# A nanobody against a Planctomycetia DUF4375 protein

A phenylalanine on one of the target's helices sat in the middle of this site, with side chains from the binder's CDR1 and CDR2 gathered around it. Our target was a DUF4375 domain-containing protein from Planctomycetia, possibly a single domain of it, and our binder was a nanobody. Every structure and binding effect here was predicted by computation, not measured.

The target: MAYWDGSPAGNDYAFVHVGVYVSRIQQQMFEDIENVIEKSYPEQSVIASLQCIRLLASEFSQGVSGSFRKKQFQQAKDKFYEWYEKVHTKIPSKYREDVLKSAEVEFERFEQDVLKINKGE

The starting nanobody: QVQLQESGGGLVQAGGSLRLSCAASGYTISDATMAWYRQAPGKEREFVAAIAGEIFIRYADSVKGRFTISRDNAKNTVYLQMNSLKPEDTAVYYCAAAVLIGGRIKTYWGQGTQVTVSS

Computed backbone of the complex, before any changes:
């Protein structure tokens, strides 16, 4: 067990735990989106899950896996749009547009904060 | 039993590059936090880099921008790409794995590989 600095995740023990939290969120996110697509549920947790991952990564991570950038994030986006296309007419009409807009805002923030892709370059 | 075997160390001129490898056996590293530490003679072991999950990477300030940690889950191996090497990087480099065993976290260490950077 070793300290790297005095920050909350500045030791191997804490960093391992934060990594486990993110791995659990990722696993649960994909299981949940597959389930709600299959059952045609008009609710989903993908966007909230991405937000949790982004907030944790922004606070505790100093780098980005190339595999996650090209694969895991894109899979989550694709699954959200697959879900929306299938079930959007079941979303209450007064929220339907906002559900889509808020998802697109999160995708942009995730790209900027976690993937370090600078929009408008 | 979890075993870690470092390789790729050696003698290199300042400004040069080396790639260290750490092959793991007895455990699947995709479930572990993998890290590199180094220890120069007469100094305490210091943190170099760590990777956990798909996106959680951390570097010591002294190596940030020059070193890159990565992993290849198919080969059960973690790497440390060391670029722009300086004499101050001379040390024995150790691979470490923090693994979940029986619901508890345990840390395993490799034997180390020597990196020597000449001016």
């Amino acid at each position: 067990m070793a300290y790297w600095d005095g920050s909350p995740a500045g030791n191997d023990y804490a960093f391992v735990h934060v990594g486990v939290y993110v791995s659990r969120i990722q696993q649960q996110m994909f299981e949940d989106i597959e389930n709600v697509i299959e059952k045609s549920y008009p609710e989903q947790s993908v966007i909230a899950s991405l937000q949790c991952i982004r907030l944790l990564a922004s606070e505790f991570s100093q780098g980005v896996s190339g595999s996650f950038r090209k694969k895991q994030f894109q899979q989550a986006k694709d699954k959200f749009y697959e879900w929306y296309e299938k079930v959007h007419t079941k979303i209450p009409s007064k929220y339907r547009e906002d559900v889509l807009k808020s998802a697109e805002v999160e995708f942009e923030r995730f790209e900027q904060d976690v993937l370090k892709i600078n929009k408008g370059e | 039993q979890v075993q870690l075997q470092e390789s790729g160390g050696g003698l290199v001129q300042a400004g040069g590059s080396l790639r260290l490898s750490c092959a793991a056996s007895g455990y699947t590293i995709s479930d572990a936090t993998m890290a590199w530490y180094r220890q120069a003679p007469g100094k305490e072991r210091e943190f170099v880099a760590a990777i956990a999950g798909e996106i959680f990477i951390r570097y010591a300030d002294s190596v940030k921008g020059r070193f890159t940690i990565s992993r290849d889950n198919a080969k059960n191996t973690v790497y440390l790409q060391m670029n722009s090497l300086k004499p101050e990087d001379t040390a024995v480099y150790y691979c470490a794995a923090a693994v979940l065993i029986g619901g508890r976290i345990k840390t395993y260490w490799g034997q180390g590989t020597q990196v020597t950077v000449s001016s």

That central residue was the target's Phe15. Nearby, its Trp4 met the binder's framework, and its loop from Ser61 to Ser65 ran alongside CDR2. We compared each mutant with the reference, meaning the best design so far, initially the starting nanobody.

## Mutant 1: I55M

Swapped into the reference, I55M did not appreciably alter predicted binding. In CDR2, methionine kept the backbone hydrogen bond to the target's Ser61 and the contact with Phe68, and also reached its Ile53. The mutation was not kept.

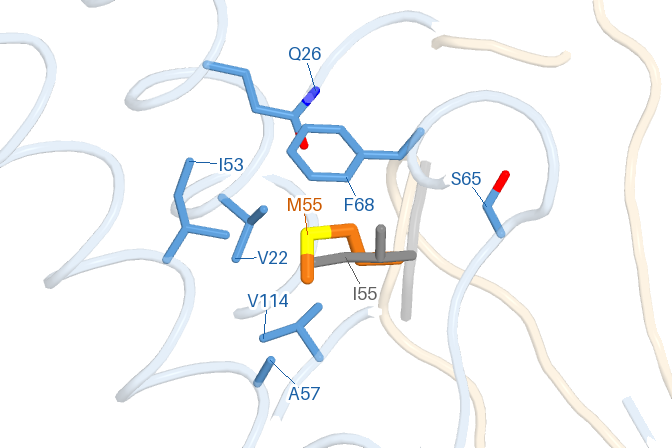
I55M near Ile53 and Phe68, with the old side chain gray, the new one orange and target residues blue. Only one of the repeated predictions is pictured each time, with dashes for its possible hydrogen bonds; the text goes by what most predictions agree on, which may be fewer bonds.

## Mutant 2: R58Y

R58Y was a probable wash for predicted binding. The CDR2 arginine had formed a salt bridge with the target's Asp5. Tyrosine hydrogen-bonded to Asp5, Ser7 and Gln62 and still lay against Trp4 and Phe15, which perhaps compensated. Arginine stayed.

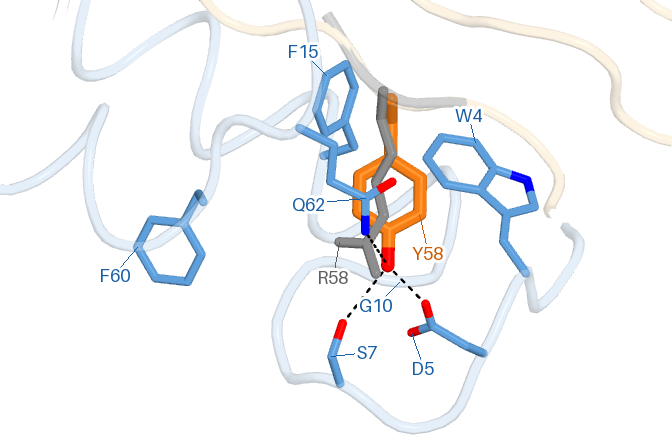
R58Y among the target's Trp4, Asp5, Ser7 and Phe15.

## Mutant 3: Y59L

After Y59L, the computed affinity was about the same. This CDR2 position bonded to the target's Gln62 through its backbone, which leucine could do too. The reference was unchanged.

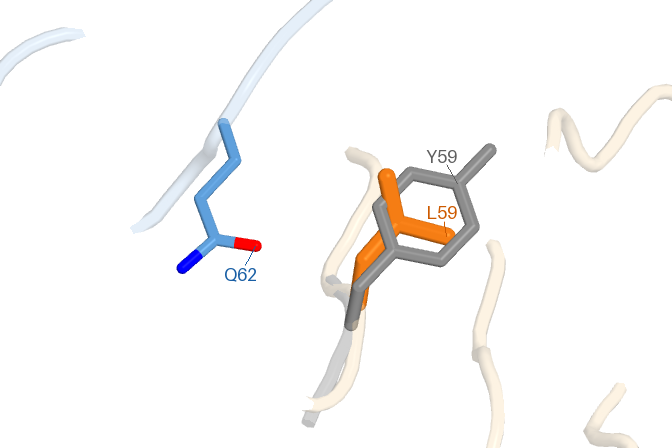
Y59L beside the target's Gln62.

## Mutant 4: F56Y

The CDR2 mutation F56Y left modelled binding much as it was. The ring, now bearing a hydroxyl, stayed against the target's Phe15, Val18 and Phe60, gaining Gly19 but losing Val22, Leu56 and Ala57. New hydrogen bonds elsewhere may have offset those losses. Phenylalanine stayed.

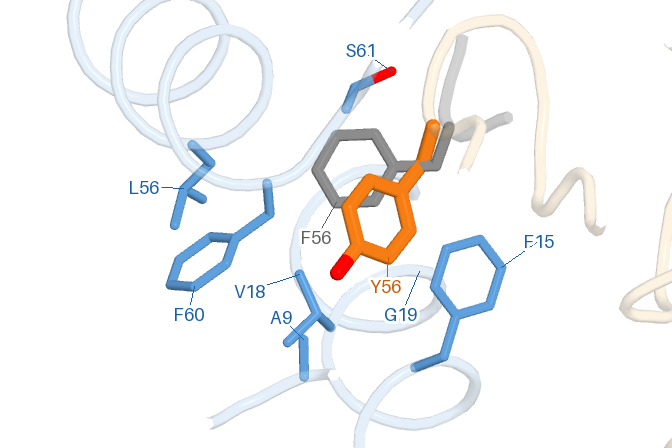
F56Y with the target's Phe15, Val18, Gly19 and Phe60.

## Mutant 5: I57H

Introduced into the reference, I57H made little difference to predicted binding and was set aside. Histidine still rested on the target's Gly63 and Val64, while its stretch of CDR2 backbone traded a hydrogen bond to Ser61 for one to Gly63.

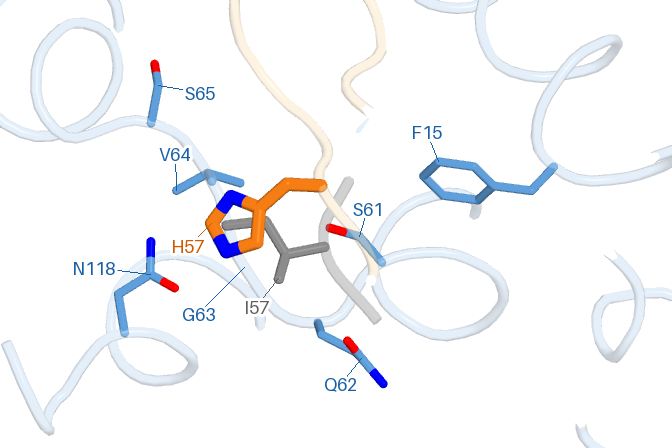
I57H along the target's Ser61 to Ser65 loop.

## Mutant 6: G53T

G53T was a probable improvement in computed binding. The CDR2 glycine had only grazed the target's Ser23, whereas threonine settled against it. Next door, the binder's Glu54 engaged the target's Ser65 more fully. Threonine may have filled a gap or steadied a flexible loop. This mutant became the reference.

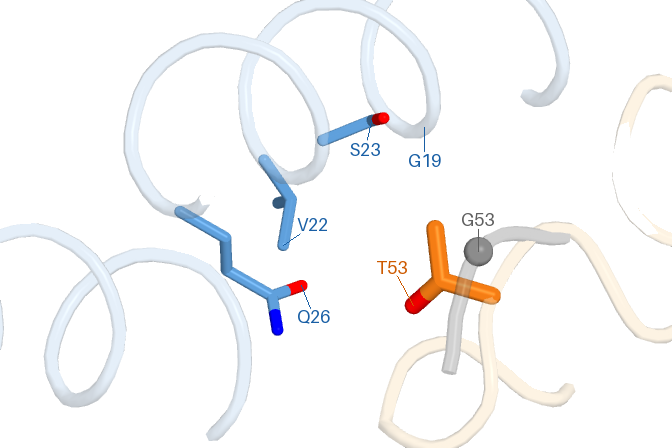
G53T facing the target's Gly19, Val22 and Ser23.

## Mutant 7: F56M

After F56M, the predicted affinity was far higher. Methionine occupied the same hydrophobic pocket, lined by the target's Phe15, Val18, Val22 and Phe60, exchanging a contact with Gly19 for one with Ala57. So small a change hardly explained the gain, though a flexible chain may have fitted better than either aromatic ring. We carried F56M forward with G53T.

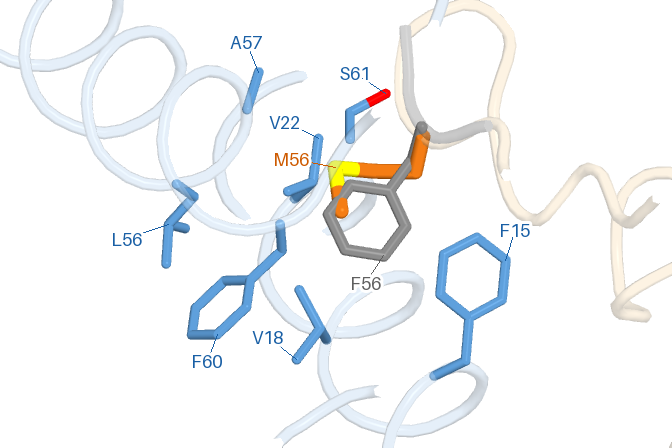
F56M among the target's Phe15, Val18, Val22, Ala57 and Phe60.

## Mutant 8: I57N

The polar substitution I57N greatly weakened modelled binding. Asparagine preserved the backbone hydrogen bonds to the target's Ser61 and Gln62 but lost touch with Val64, suggesting that nonpolar packing on this loop mattered. Isoleucine stayed.

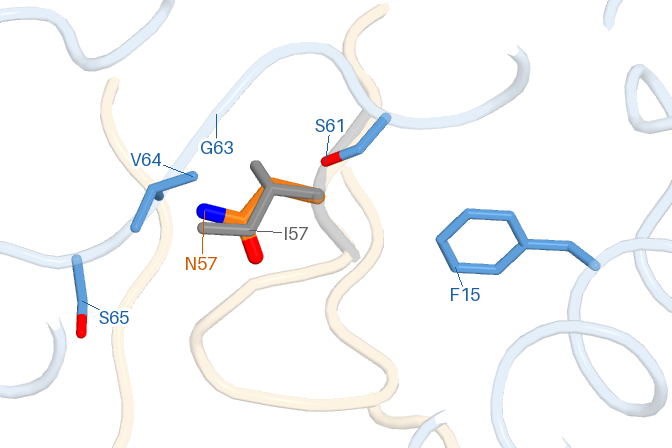
I57N beside the target's Ser61, Gly63 and Val64.

## Mutant 9: I55T

Swapped into the reference, I55T severely impaired predicted binding and was dropped. By now the binder's Ile55 nestled among the target's Ile53, Ala57, Val64, Phe68, Phe110 and Val114. Of these, the smaller, more polar threonine reached only Val114, probably leaving a greasy pocket underfilled.

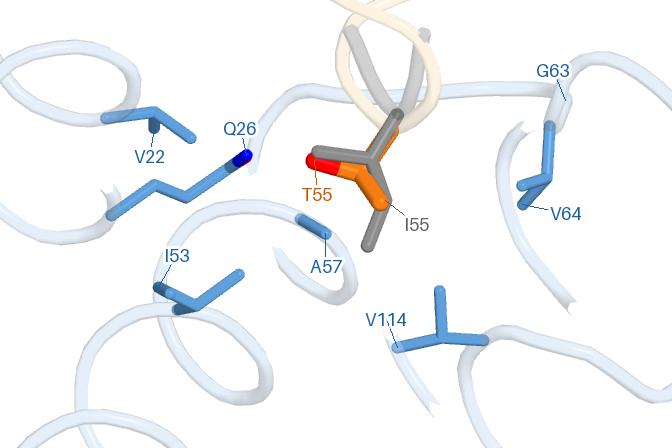
I55T with the target's Ile53, Ala57, Val64 and Val114.

## Mutant 10: I105W

I105W was a probable impairment of computed binding, and a large one. In CDR3, tryptophan kept the target's Tyr13 and Val16 but exchanged Met1 for Asp12, and the binder's Gly103 lost its backbone hydrogen bond to Tyr13. The bulky ring may have displaced the loop. We kept isoleucine.

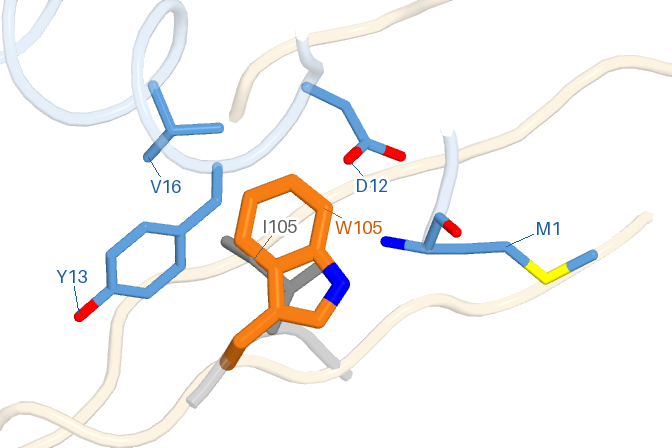
I105W near the target's Met1, Asp12, Tyr13 and Val16.

## Mutant 11: A52I

After A52I, the expected affinity was far lower. Alanine had touched the target's Phe15, and isoleucine added Val16 and Gly19. However, the binder's Thr53 came off Gly19, and its Ile55 lost the target's Ala57 and Phe110, as though the extra bulk had wedged CDR2 outward. Alanine stayed.

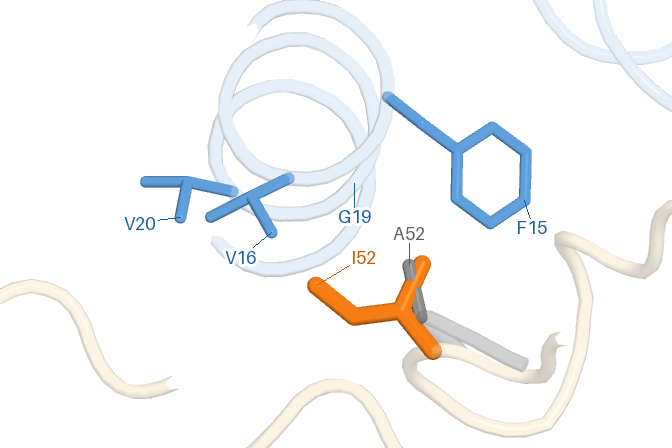
A52I against the target's Phe15, Val16 and Gly19.

## Mutant 12: Y59Q

The CDR2 mutation Y59Q sharply weakened predicted binding and was discarded. The backbone hydrogen bond to the target's Gln62 survived, so the contacts did not explain the loss.

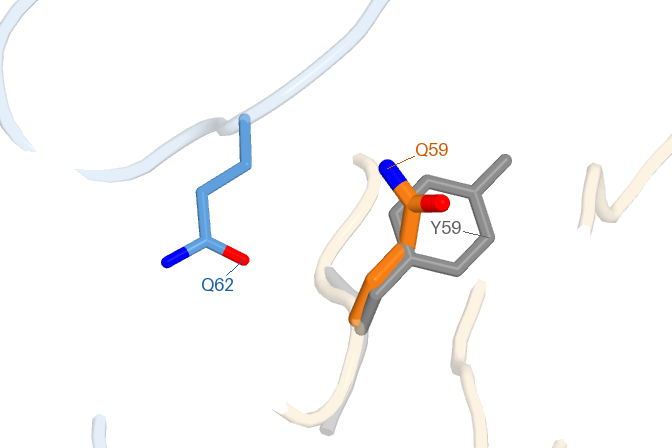
Y59Q next to the target's Gln62.

## Mutant 13: A50K

Placed in the reference, A50K badly impaired modelled binding. The CDR2 lysine gained a salt bridge to the target's Asp12, but the binder's framework residues Tyr37 and Phe47 both let go of the target's Trp4. Accommodating a long, charged chain apparently cost more than the bridge returned. We kept alanine.

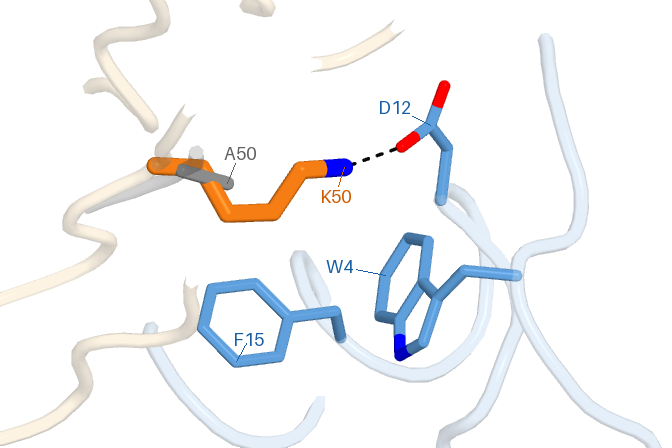
A50K among the target's Trp4, Asp12 and Phe15.

## Mutant 14: I55F

For I55F, the prediction was a probable, large loss of binding. Phenylalanine still reached the target's Ile53, Phe110 and Val114, but not Ala57, Val64 or Phe68, and the binder's Met56 lost contacts too. This pocket seemed to select for shape as well as hydrophobicity. The reference stood.

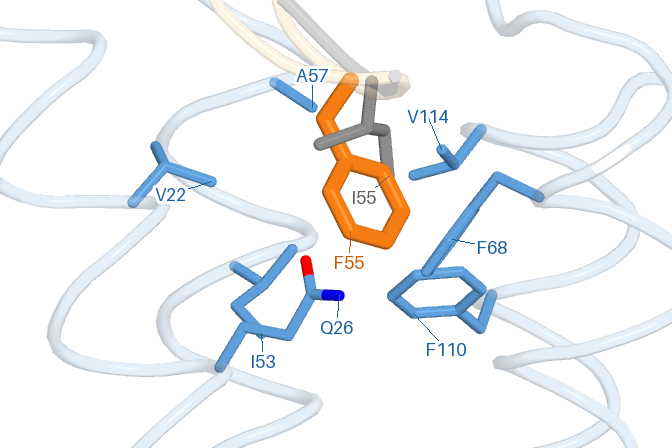
I55F with the target's Ile53, Phe68, Phe110 and Val114.

## Mutant 15: Y59L

After Y59L, now alongside G53T and F56M, the computed affinity was lower. The backbone bond to the target's Gln62 persisted, leaving no clear reason why a once neutral mutation now hurt. Tyrosine stayed.

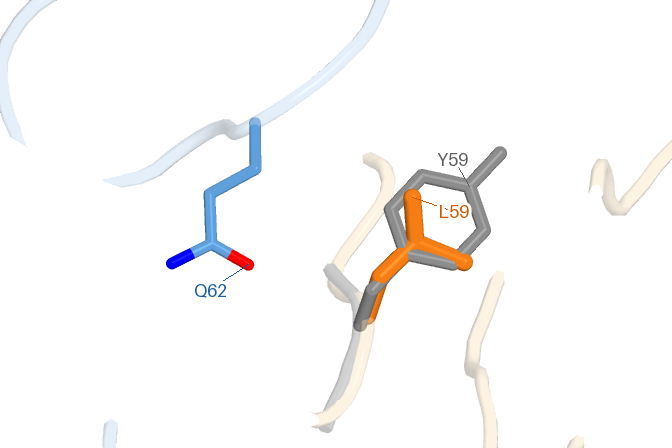
Y59L with the target's Gln62.

## Mutant 16: I51W

The CDR2 mutation I51W left predicted binding essentially as it was. Isoleucine had only brushed the target's Phe15, and tryptophan found Ser65 without evident benefit. We did not carry it forward.

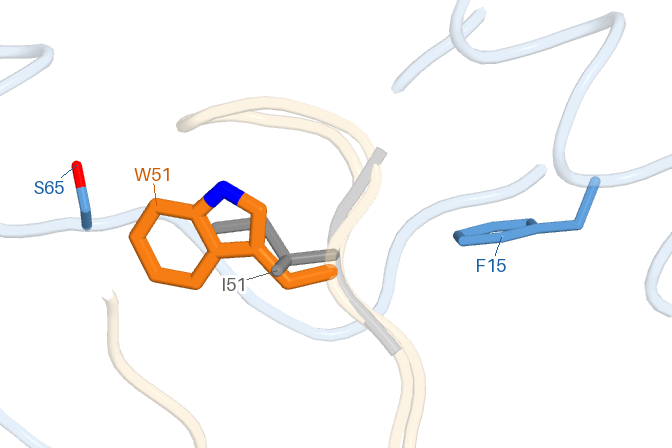
I51W near the target's Phe15 and Ser65.

## Mutant 17: I57T

Swapped into the reference, I57T strongly impaired expected binding and was dropped. Threonine kept the backbone hydrogen bonds but no longer covered the target's Gly63 and Val64, and the binder's Glu54 lost its hold on the target's Ser65. Sharing isoleucine's branching was apparently not enough.

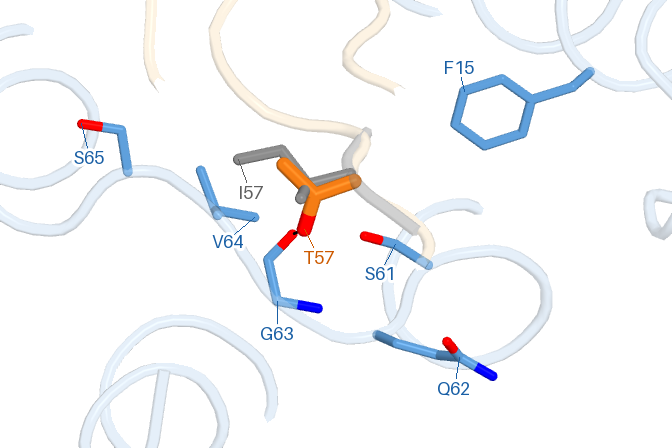
I57T along the target's Gly63, Val64 and Ser65.

## Mutant 18: I57H

I57H, on the current reference, was a probable and severe impairment of modelled binding. Histidine retained the target's Gly63 and Val64 and added Ser65, but the binder's Ile55 lost the target's Ala57 and Phe110 while gaining Val22. Histidine had been tolerated earlier, so CDR2 may have become less forgiving with G53T and F56M in place. Isoleucine stayed.

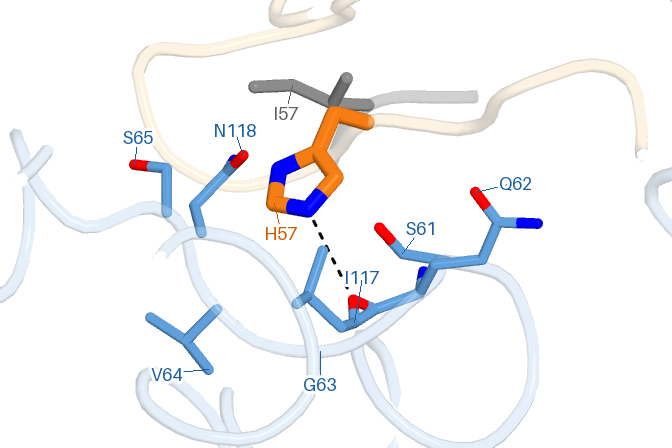
I57H beside the target's Ser61 to Ser65 loop.

## What this target wanted

The best design overall carried G53T and F56M. It was predicted to bind far better than the starting nanobody, with moderate confidence in the modelled interface.

Its sequence: QVQLQESGGGLVQAGGSLRLSCAASGYTISDATMAWYRQAPGKEREFVAAIATEIMIRYADSVKGRFTISRDNAKNTVYLQMNSLKPEDTAVYYCAAAVLIGGRIKTYWGQGTQVTVSS

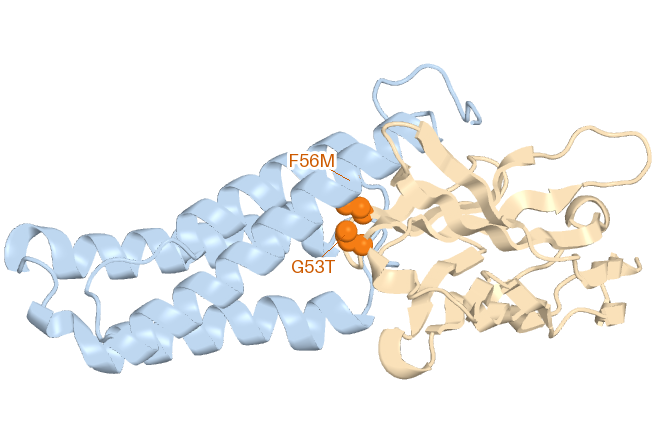
The final complex, with the target pale blue, the binder pale orange and the G53T and F56M side chains as orange spheres.

CDR2 carried most of the interface. The predictions favored threonine over glycine at binder position 53, against the target's helix, and flexible methionine over an aromatic ring at 56, in the pocket beside the target's Phe15. They favored isoleucine at 55, filling the neighboring hydrophobic pocket, and at 57, covering the target's Gly63 and Val64, while the CDR2 backbone hydrogen-bonded along that loop.

Around this core, they favored keeping the binder's small Ala50 and Ala52, its aliphatic Ile105 and, for unclear reasons, its Tyr59. The binder's Tyr37, Phe47 and Arg58 held the target's Trp4, although tyrosine served about as well at 58 in the starting design.

The predictions argued against polar side chains at binder positions 55 and 57, large rings at 55 and 105, and added bulk at 50 and 52, even when it brought new contacts. They also cautioned against assuming that a neutral mutation would stay neutral once its neighbors had changed.